Substitutions in a nanobody directed at a Bacteroidota glyoxalase

The nanobody covers a surface near the C-terminus of its target, a glyoxalase from Bacteroidota. Loops and short helices there present aliphatic side chains, acidic groups and exposed backbone. Nothing here rests on a binding measurement; structures and outcomes alike are predictions.

Target sequence: MIKGLFETHIEVSNMEEAIAFYSNILNLELAHIDHPRRIAFLWLTPAKKAMLGLWEKPSPIQKRHFAFQCDLEFIRDSAVSWLEKNDLKPYNFLNNGSAEPMVFAWMPAIAIYFDDPDGNSLEFISMLEGQGLPELGVINYVDWLKITETIQKPT

Starting nanobody: QVQLVESGGGLVQAGGSLKVSCAASGRTDSLTFMAWFRQAPGKEREFVSGITRKGRTLYADSVKGRFTISRDNTKNTVSLQMDSLKPEDTAVYYCAAIEPGRGSLSAPEDYQYWGQGTQVTVSS

Structure prediction before any mutation:
Amino acid sequence: MIKGLFETHIEVSNMEEAIAFYSNILNLELAHIDHPRRIAFLWLTPAKKAMLGLWEKPSPIQKRHFAFQCDLEFIRDSAVSWLEKNDLKPYNFLNNGSAEPMVFAWMPAIAIYFDDPDGNSLEFISMLEGQGLPELGVINYVDWLKITETIQKPT
Amino acid sequence: QVQLVESGGGLVQAGGSLKVSCAASGRTDSLTFMAWFRQAPGKEREFVSGITRKGRTLYADSVKGRFTISRDNTKNTVSLQMDSLKPEDTAVYYCAAIEPGRGSLSAPEDYQYWGQGTQVTVSS
């Protein structure tokens, strides 16, 4: 049966610029370029476990959303400053003018968002330990820790 | 439409106890988190304690261990038992409620519904 999502594609307006973004900024490994169809395939970390395809299309492209699985510590402690250092604009799910990562209490997971050069919505996400609390909706991480009285471990 | 009404405030000596209650009426089925805030003269409202419909609790550090929040979903009431009261607990205590997906549970600007407040005065 199905064991997971192995590959998906997003549209980009310039394949060479997108390769530079996803490889040089996001540190994904270029695996292969299909020149006739203008698709660049990148390994997600760890390599050979999943792929992202960058499919060159004329502007305007169809914008899509997807999330990269990250370590909790990165999202909690570093992701906002890392995105800003790379001239990216972090935002949270509430889009409330803050870059604070927010918790989807139902999963549960912590996440932060940013856009690629074409406006595709990207996300860094990490699952949190413990029972989901869907009644809380989306809350900040400090409140999540206090209401669950748990110490989240790195994954 | 939701209305929140506080009761039970008063004057008490330091070291004493007091219980405040909040009755909710109207469309209360969406109120997944209810909270108490307090405001001392010249200060901003600060979070005191909150409770989910399922009984999970949150406390400000300054009241943890001294205050106990409880919720009766049948009567749509939330109560705050305040023990070991200190003069710095003197404030107007407000009941507040928030719907899911609002962000911070401790930020007063994220709460949609508020009561009128009840005065708690702790004398030294």
């Amino acid at each position: 049966m199905i064991k997971g999502l192995f590959e998906t594609h997003i549209e980009v307006s310039n394949m060479e610029e997108a390769i530079a973004f996803y490889s040089n900024i996001l540190n994904l490994e270029l695996a292969h370029i299909d020149h006739p169809r203008r698709i660049a395939f990148l390994w997600l970390t760890p390599a050979k476990k999943a792929m992202l395809g960058l499919w060159e299309k004329p502007s305007p492209i169809q914008k899509r959303h997807f999330a990269f699985q990250c370590d909790l510590e990165f999202i909690r402690d570093s992701a906002v400053s890392w995105l800003e250092k790379n001239d990216l604009k972090p935002y949270n799910f509430l889009n409330n003018g803050s870059a604070e990562p927010m918790v989807f209490a139902w999963m549960p997971a912590i996440a932060i968002y940013f856009d690629d050069p074409d406006g595709n919505s990207l996300e860094f996400i990490s699952m949190l330990e413990g029972q989901g609390l869907p009644e809380l909706g989306v809350i900040n991480y400090v409140d999540w820790l206090k209401i669950t009285e748990t110490i989240q471990k790195p994954t | 439409q939701v209305q929140l009404v506080e009761s039970g405030g008063g004057l008490v000596q330091a070291g004493g106890s007091l219980k405040v209650s909040c009755a909710a009426s109207g469309r209360t089925d969406s109120l997944t988190f209810m909270a108490w805030f307090r405001q001392a003269p010249g200060k901003e409202r600060e979070f005191v304690s909150g409770i989910t419909r399922k009984g999970r609790t949150l406390y400000a550090d300054s009241v943890k261990g001294r205050f106990t929040i409880s919720r009766d979903n049948t009567k749509n009431t939330v109560s705050l038992q305040m023990d070991s009261l200190k003069p710095e607990d003197t404030a107007v205590y407000y009941c507040a409620a928030i719907e899911p997906g609002r962000g911070s549970l401790s930020a007063p600007e994220d709460y949609q519904y508020w009561g009128q407040g009840t005065q708690v005065t702790v004398s030294s």

Numbering is sequential along each chain and follows no antibody scheme. Substituted residues always belong to the binder, and the residues they touch to the target. Each design is built on and compared with the incumbent, the best design so far.

1. The first design has arginine in place of Thr52, a CDR2 residue that grazes the target's Glu135, Leu136 and Ile147. The change seems to hurt predicted binding, and the starting design remains the incumbent. No reliable pose emerges. Although arginine could pair with glutamate, it is probably too long for this space.

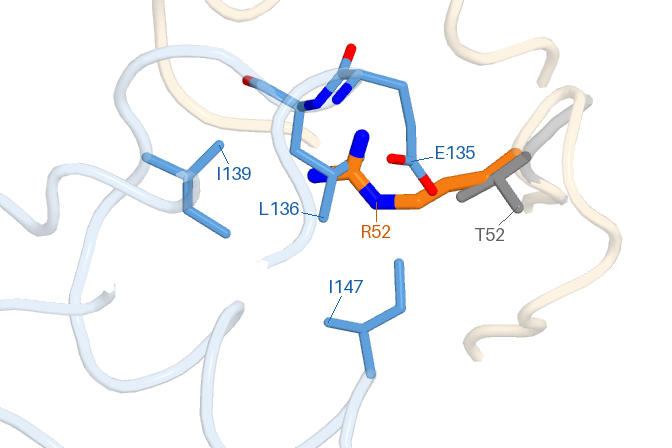
Arginine in place of Thr52, laid onto the earlier pose near Glu135, Leu136 and Ile147, with the old side chain gray, the new one orange and target residues blue. In every panel, a dashed line is a polar contact in that particular model; the text follows the consensus of the predictions, so the two can differ.

2. Leucine replaces Thr32, tyrosine Phe33 and glycine Ser106. In CDR1, Thr32 packs against the target's Glu135 and hydrogen-bonds to its backbone, while Phe33 rests on Ile147; Ser106, in CDR3, brushes Asp143. If these substitutions are made, predicted binding goes down, and they are discarded. The complex is too uncertain to show which is responsible.

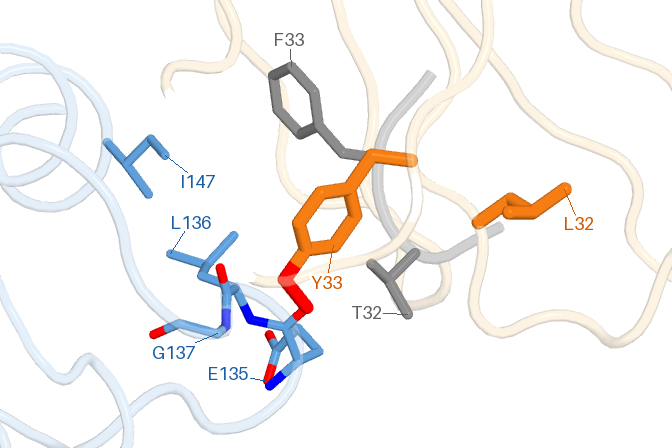
Tyrosine in place of Phe33 and leucine in place of Thr32, near Glu135, Leu136 and Ile147.

3. Proline stands in place of Gly101, a CDR3 residue in faint contact with the target's Leu94, Leu136, Gly137 and Val138. On prediction, this seems to help binding greatly, and the design becomes the incumbent. Pro101 packs on Leu136 and forms a backbone-to-backbone hydrogen bond with Val138. The binder's Thr52 and Lys54 now pack on Glu135, and its Arg102 on Leu94. The ring probably supplies nonpolar surface while holding a flexible loop in a shape suited to backbone pairing.

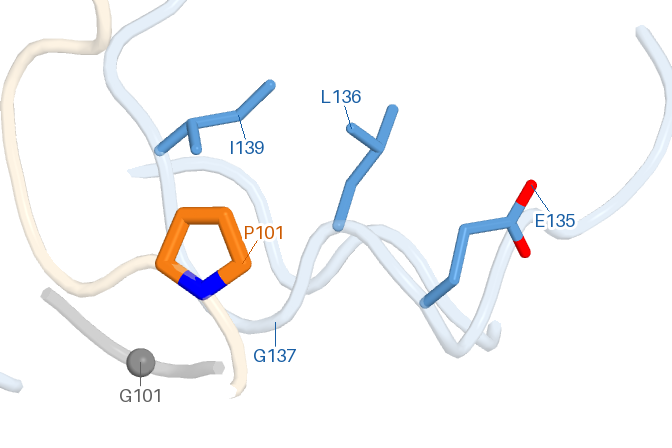
Proline in place of Gly101, with the old binder laid onto the new pose, near Glu135, Leu136, Gly137 and Ile139.

4. Asparagine replaces Thr32, the partner of the target's Glu135, while lysine replaces Arg53 and isoleucine Tyr59, neither in steady contact. The changes seem to do little to predicted affinity, so the incumbent stands. Asn32 keeps the packing but loses the hydrogen bond, suggesting that this bond is dispensable. The other two still make no lasting contact.

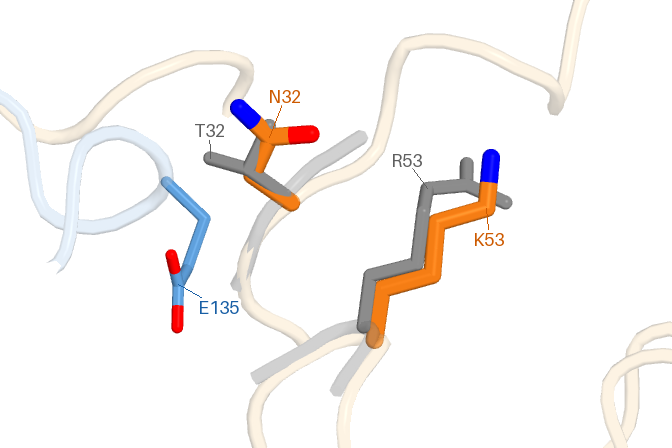
Asparagine in place of Thr32 and lysine in place of Arg53, with Glu135.

5. Isoleucine takes the place of Leu105, which packs on the target's Ile139 and Asp143 and hydrogen-bonds to Asp143 through its backbone. With this substitution, modelled binding goes down, and leucine is retained. Ile105 preserves the Asp143 contacts but exchanges Ile139 for Ile147. Branching closer to the backbone may keep it from reaching Ile139.

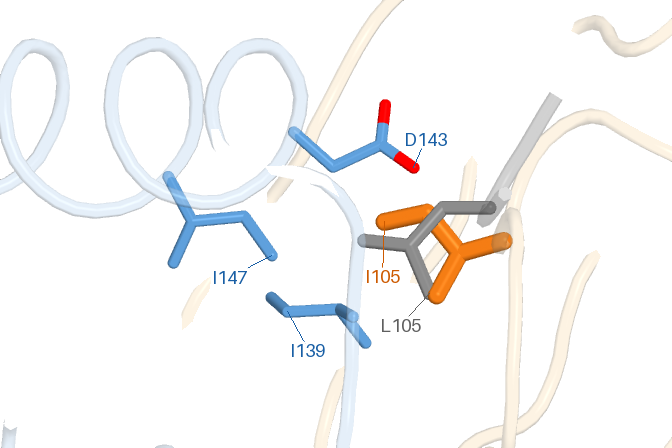
Isoleucine in place of Leu105, near Ile139, Asp143 and Ile147.

6. Asparagine replaces Thr32, histidine Thr52 and tyrosine Lys54. All three original residues pack on the target's Glu135, and Thr52 also on Leu136. The combination seems to hurt predicted binding badly and is rejected. It yields no credible pose. Since design 4 tolerates Asn32, suspicion falls on the two rings, which may crowd Glu135.

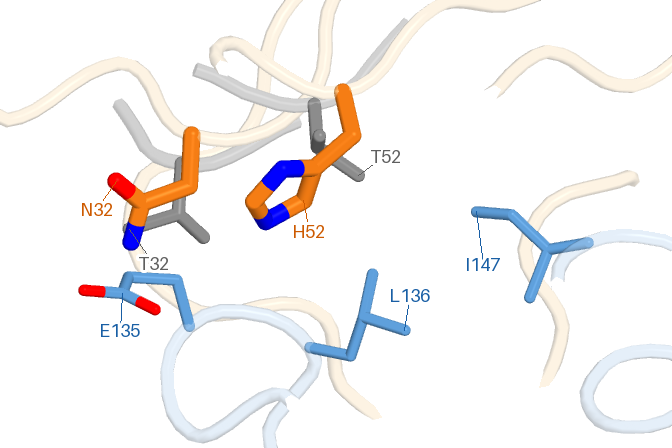
Histidine in place of Thr52 and asparagine in place of Thr32, near Glu135, Leu136 and Ile147.

7. This design has glycine in place of Thr52, methionine in place of Leu58 and leucine in place of Gly103. Thr52 meets the target's Glu135 and Leu136, Leu58 packs on Lys146, and Gly103 pairs backbones with Val138 and Asn140. The changes seem to do severe harm to computed binding and are dropped. The binder cannot be placed with confidence. Lost packing at 52 and new bulk at 103 are both plausible causes.

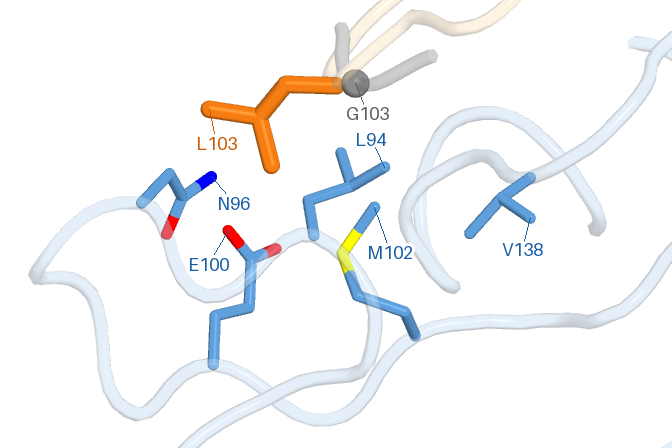
Leucine in place of Gly103, near the target's Leu94, Met102 and Val138.

8. Serine replaces Pro100, which only skims the target's Glu135 and Gly137. If this substitution is made, predicted binding stays about level, and the incumbent is kept. Ser100 just touches Gly137. Unlike its neighbour at 101, this proline appears to contribute little.

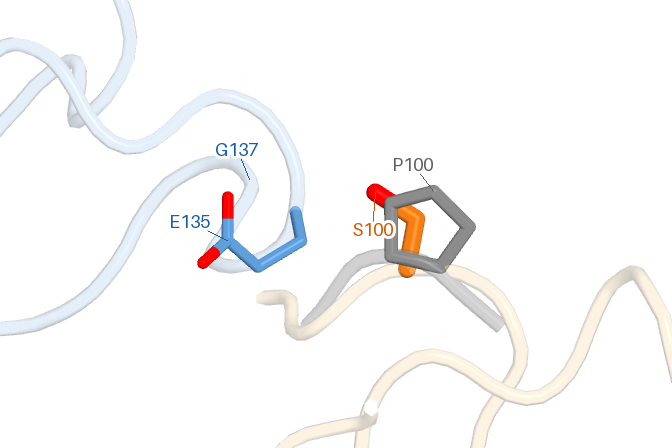
Serine in place of Pro100, beside Glu135 and Gly137.

9. Asparagine stands in place of Phe33, which packs on the target's Ile147. In the prediction this seems to hurt binding, so phenylalanine stays. Asn33 finds no steady partner and the pose shifts, costing the binder's Thr32 and Thr52 their hold on Glu135. Its Arg56 gains a salt bridge to Glu135, while Ser104 and Ser106 hydrogen-bond to Asn140 and Asp143 respectively. These polar gains apparently cannot replace an aromatic ring against a nonpolar patch.

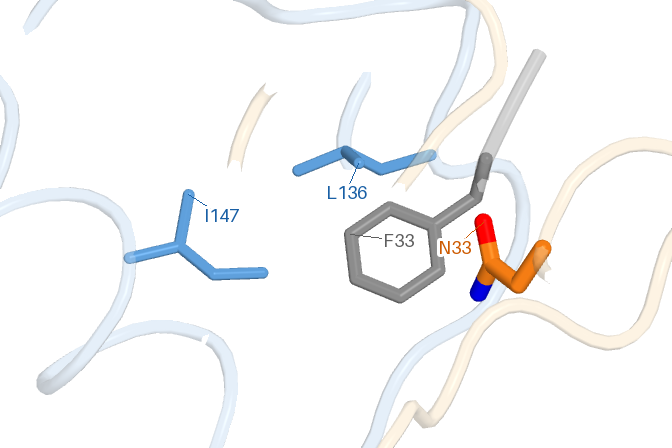
Asparagine in place of Phe33, near Leu136 and Ile147.

10. Asparagine replaces Thr32, tryptophan Leu58 and alanine Leu105, altering contacts with the target's Glu135, with Lys146, and with Ile139 and Asp143, respectively. The changes seem to hurt predicted affinity sharply and are set aside. No dependable pose is found. Alanine may leave a gap over Ile139, or tryptophan may be too large; the design cannot distinguish the two.

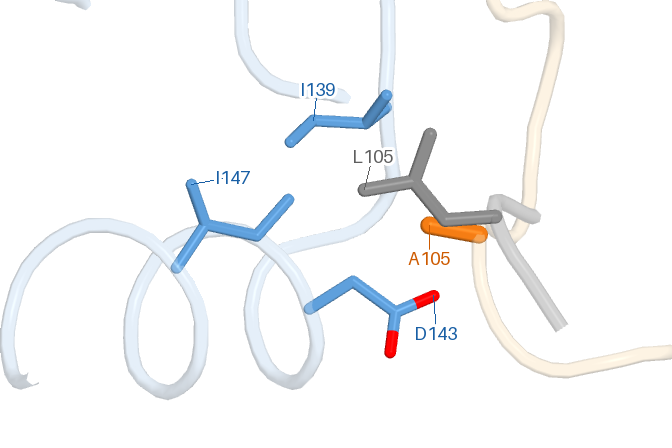
Alanine in place of Leu105, near Ile139, Asp143 and Ile147.

11. Tryptophan replaces Thr32, isoleucine Pro101 and aspartate Gly103. Thr32 lies against the target's Glu135, Pro101 packs on Leu136, and both CDR3 residues bond to the backbone of Val138. With these substitutions, expected binding falls steeply, and the incumbent holds. The pose is unresolved. Disturbed backbone pairing is a likely cause, though tryptophan may contribute.

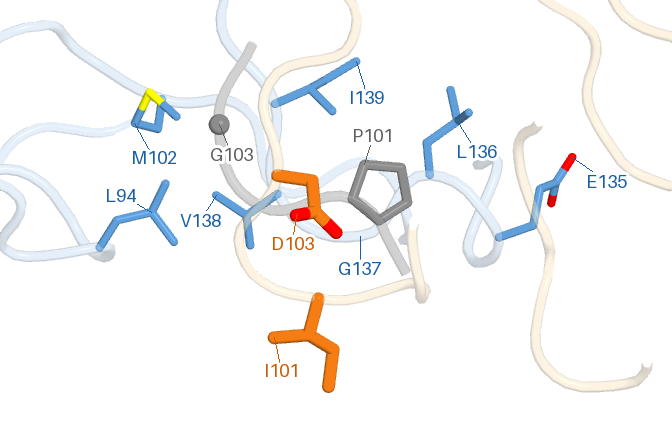
Aspartate in place of Gly103 and isoleucine in place of Pro101, near Leu136, Gly137 and Val138.

12. Isoleucine takes the place of Leu58, which rests on the target's Lys146. The substitution seems neutral for predicted binding and is not adopted. Ile58 makes the same contact, presumably because either isomer can lie along the lysine's hydrocarbon stem.

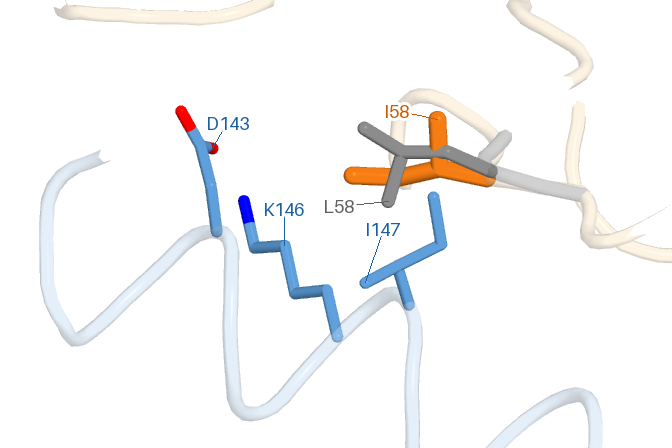
Isoleucine in place of Leu58, near Asp143, Lys146 and Ile147.

13. Methionine replaces Pro101, the partner of the target's Leu136 and Val138. The change seems to hurt modelled binding greatly, and proline is kept. No trustworthy pose remains. Methionine is also nonpolar, so proline's advantage over both it and glycine probably lies in a compact ring that restrains the backbone.

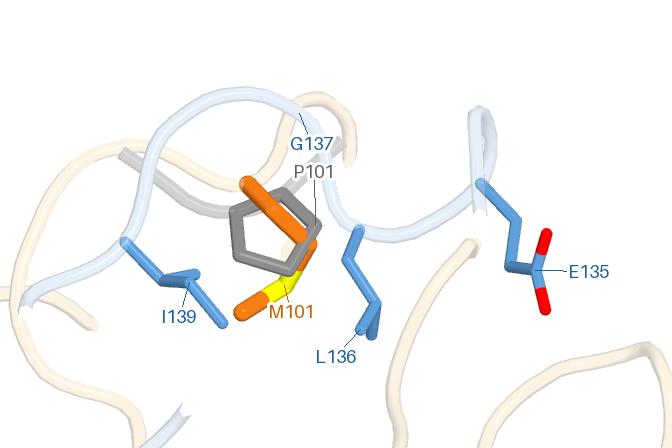
Methionine in place of Pro101, near Glu135, Leu136, Gly137 and Ile139.

14. Glutamine replaces Thr52, serine Arg56 and isoleucine Gly103. Thr52 packs on the target's Glu135 and Leu136, Arg56 on Leu133 and Ile147, and Gly103 bonds to Val138 and Asn140. If these substitutions are made, predicted binding drops markedly, and none is carried forward. The binder's position is uncertain. The result echoes other designs altered at 52 or 103 but isolates neither.

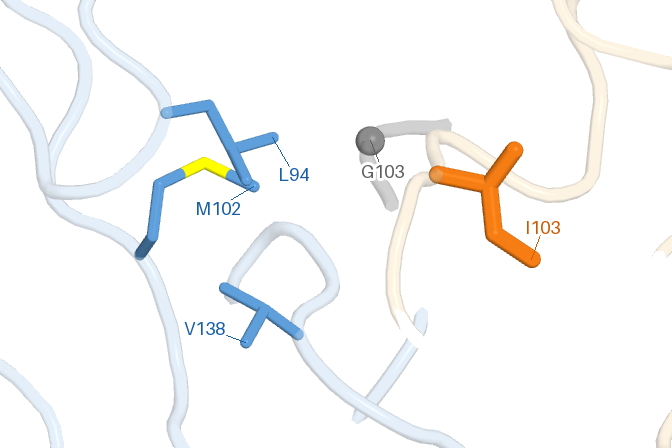
Isoleucine in place of Gly103, laid onto the earlier pose near the target's Leu94, Met102 and Val138.

15. This design has tyrosine in place of Arg56, leucine in place of Thr57 and glutamine in place of Pro100. Arg56 packs on the target's Leu133 and Ile147, Thr57 grazes Ile147, and Pro100 skims Glu135 and Gly137. The set seems to help predicted binding and becomes the incumbent. Tyr56 packs on Leu133 and Ile151, Leu57 remains marginal, and Gln100 has no steady contact; the binder's Thr32 releases Glu135. An aromatic ring plausibly suits this aliphatic patch better than arginine, although the gain belongs to the three substitutions together.

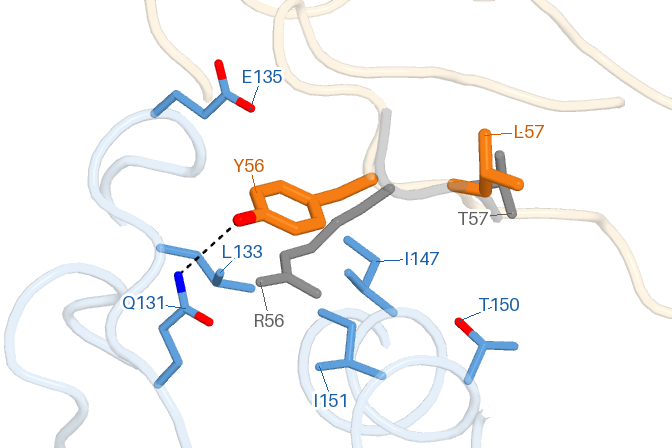
Tyrosine in place of Arg56 and leucine in place of Thr57, near Leu133, Ile147 and Ile151.

16. Valine replaces both Tyr56 and Leu58, and leucine replaces Ser104. Tyr56 covers the target's Leu133 and Ile151, Leu58 now spans Lys146 and Ile147, and Ser104 brushes Asn140 and Asp143. The changes seem to hurt computed binding and are abandoned. Val56 loses Ile151 and Val58 loses Lys146. Leu104 packs on Asn140 and bonds to it through its backbone, while Gly103 loses its own bond there. The binder's Thr32 regains its Glu135 bond and Phe33 packs on Leu136, but the shorter valines may give up more than this restores.

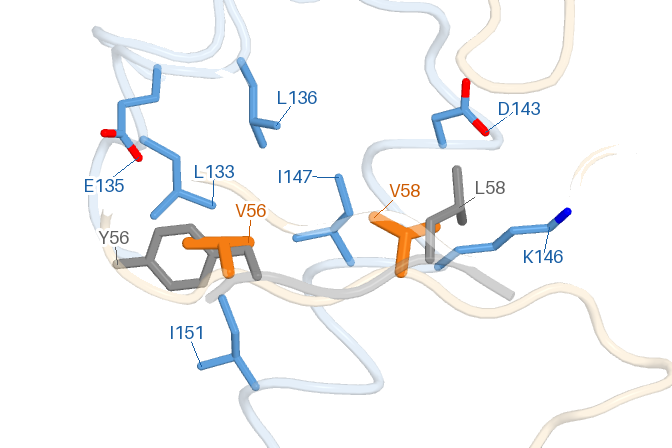
Valine in place of both Tyr56 and Leu58, near Leu133, Lys146, Ile147 and Ile151.

17. Isoleucine stands in place of Asp110, a CDR3 residue without steady target contact. With this substitution, predicted binding goes up, and the design becomes the incumbent. Ile110 likewise stays clear of the target. The binder's Thr32 recovers its packing and hydrogen bond at Glu135, while Gly103 loses its bond to Asn140. The contacts do not readily explain the gain, which may be indirect.

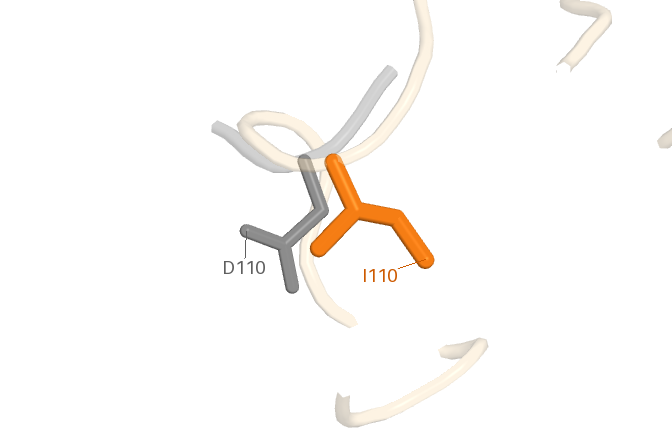
Isoleucine in place of Asp110, with no target residue near enough to be drawn.

Design 17 is the best overall and is predicted to bind far better than the starting nanobody. It carries Tyr56, Leu57, Gln100, Pro101 and Ile110.

Final sequence: QVQLVESGGGLVQAGGSLKVSCAASGRTDSLTFMAWFRQAPGKEREFVSGITRKGYLLYADSVKGRFTISRDNTKNTVSLQMDSLKPEDTAVYYCAAIEQPRGSLSAPEIYQYWGQGTQVTVSS

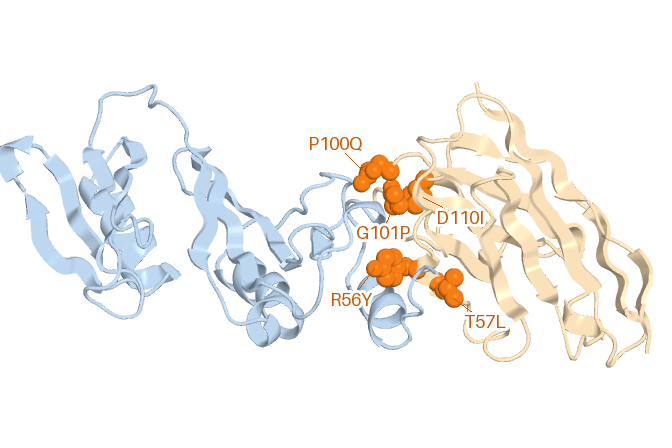
The whole final complex, with the target pale blue, the binder pale orange and the side chains that differ from the start as orange spheres.

The predictions favor a CDR3 that pairs with the backbone of the target's Val138, using proline at binder position 101 and glycine at 103, flanking an Arg102 that rests on the target's Leu94. They also favor well-fitted nonpolar packing: phenylalanine at 33 against Leu136, leucine at 105 over Ile139 and Asp143, and leucine or isoleucine at 58 against Lys146. Tyrosine at 56 suits Leu133 and Ile151, though it is never tested alone. The target's Glu135 is best met by a small threonine at 52, supported by the binder's Thr32 and the backbones of Arg53 and Lys54. Position 100 is permissive, and isoleucine is preferred to aspartate at 110 for unclear reasons.

The predictions argue against arginine at 52, asparagine at 33, isoleucine at 105, and glycine or methionine at 101. Side chains at 103 and other replacements at 52 also look risky, although that evidence comes only from combined substitutions.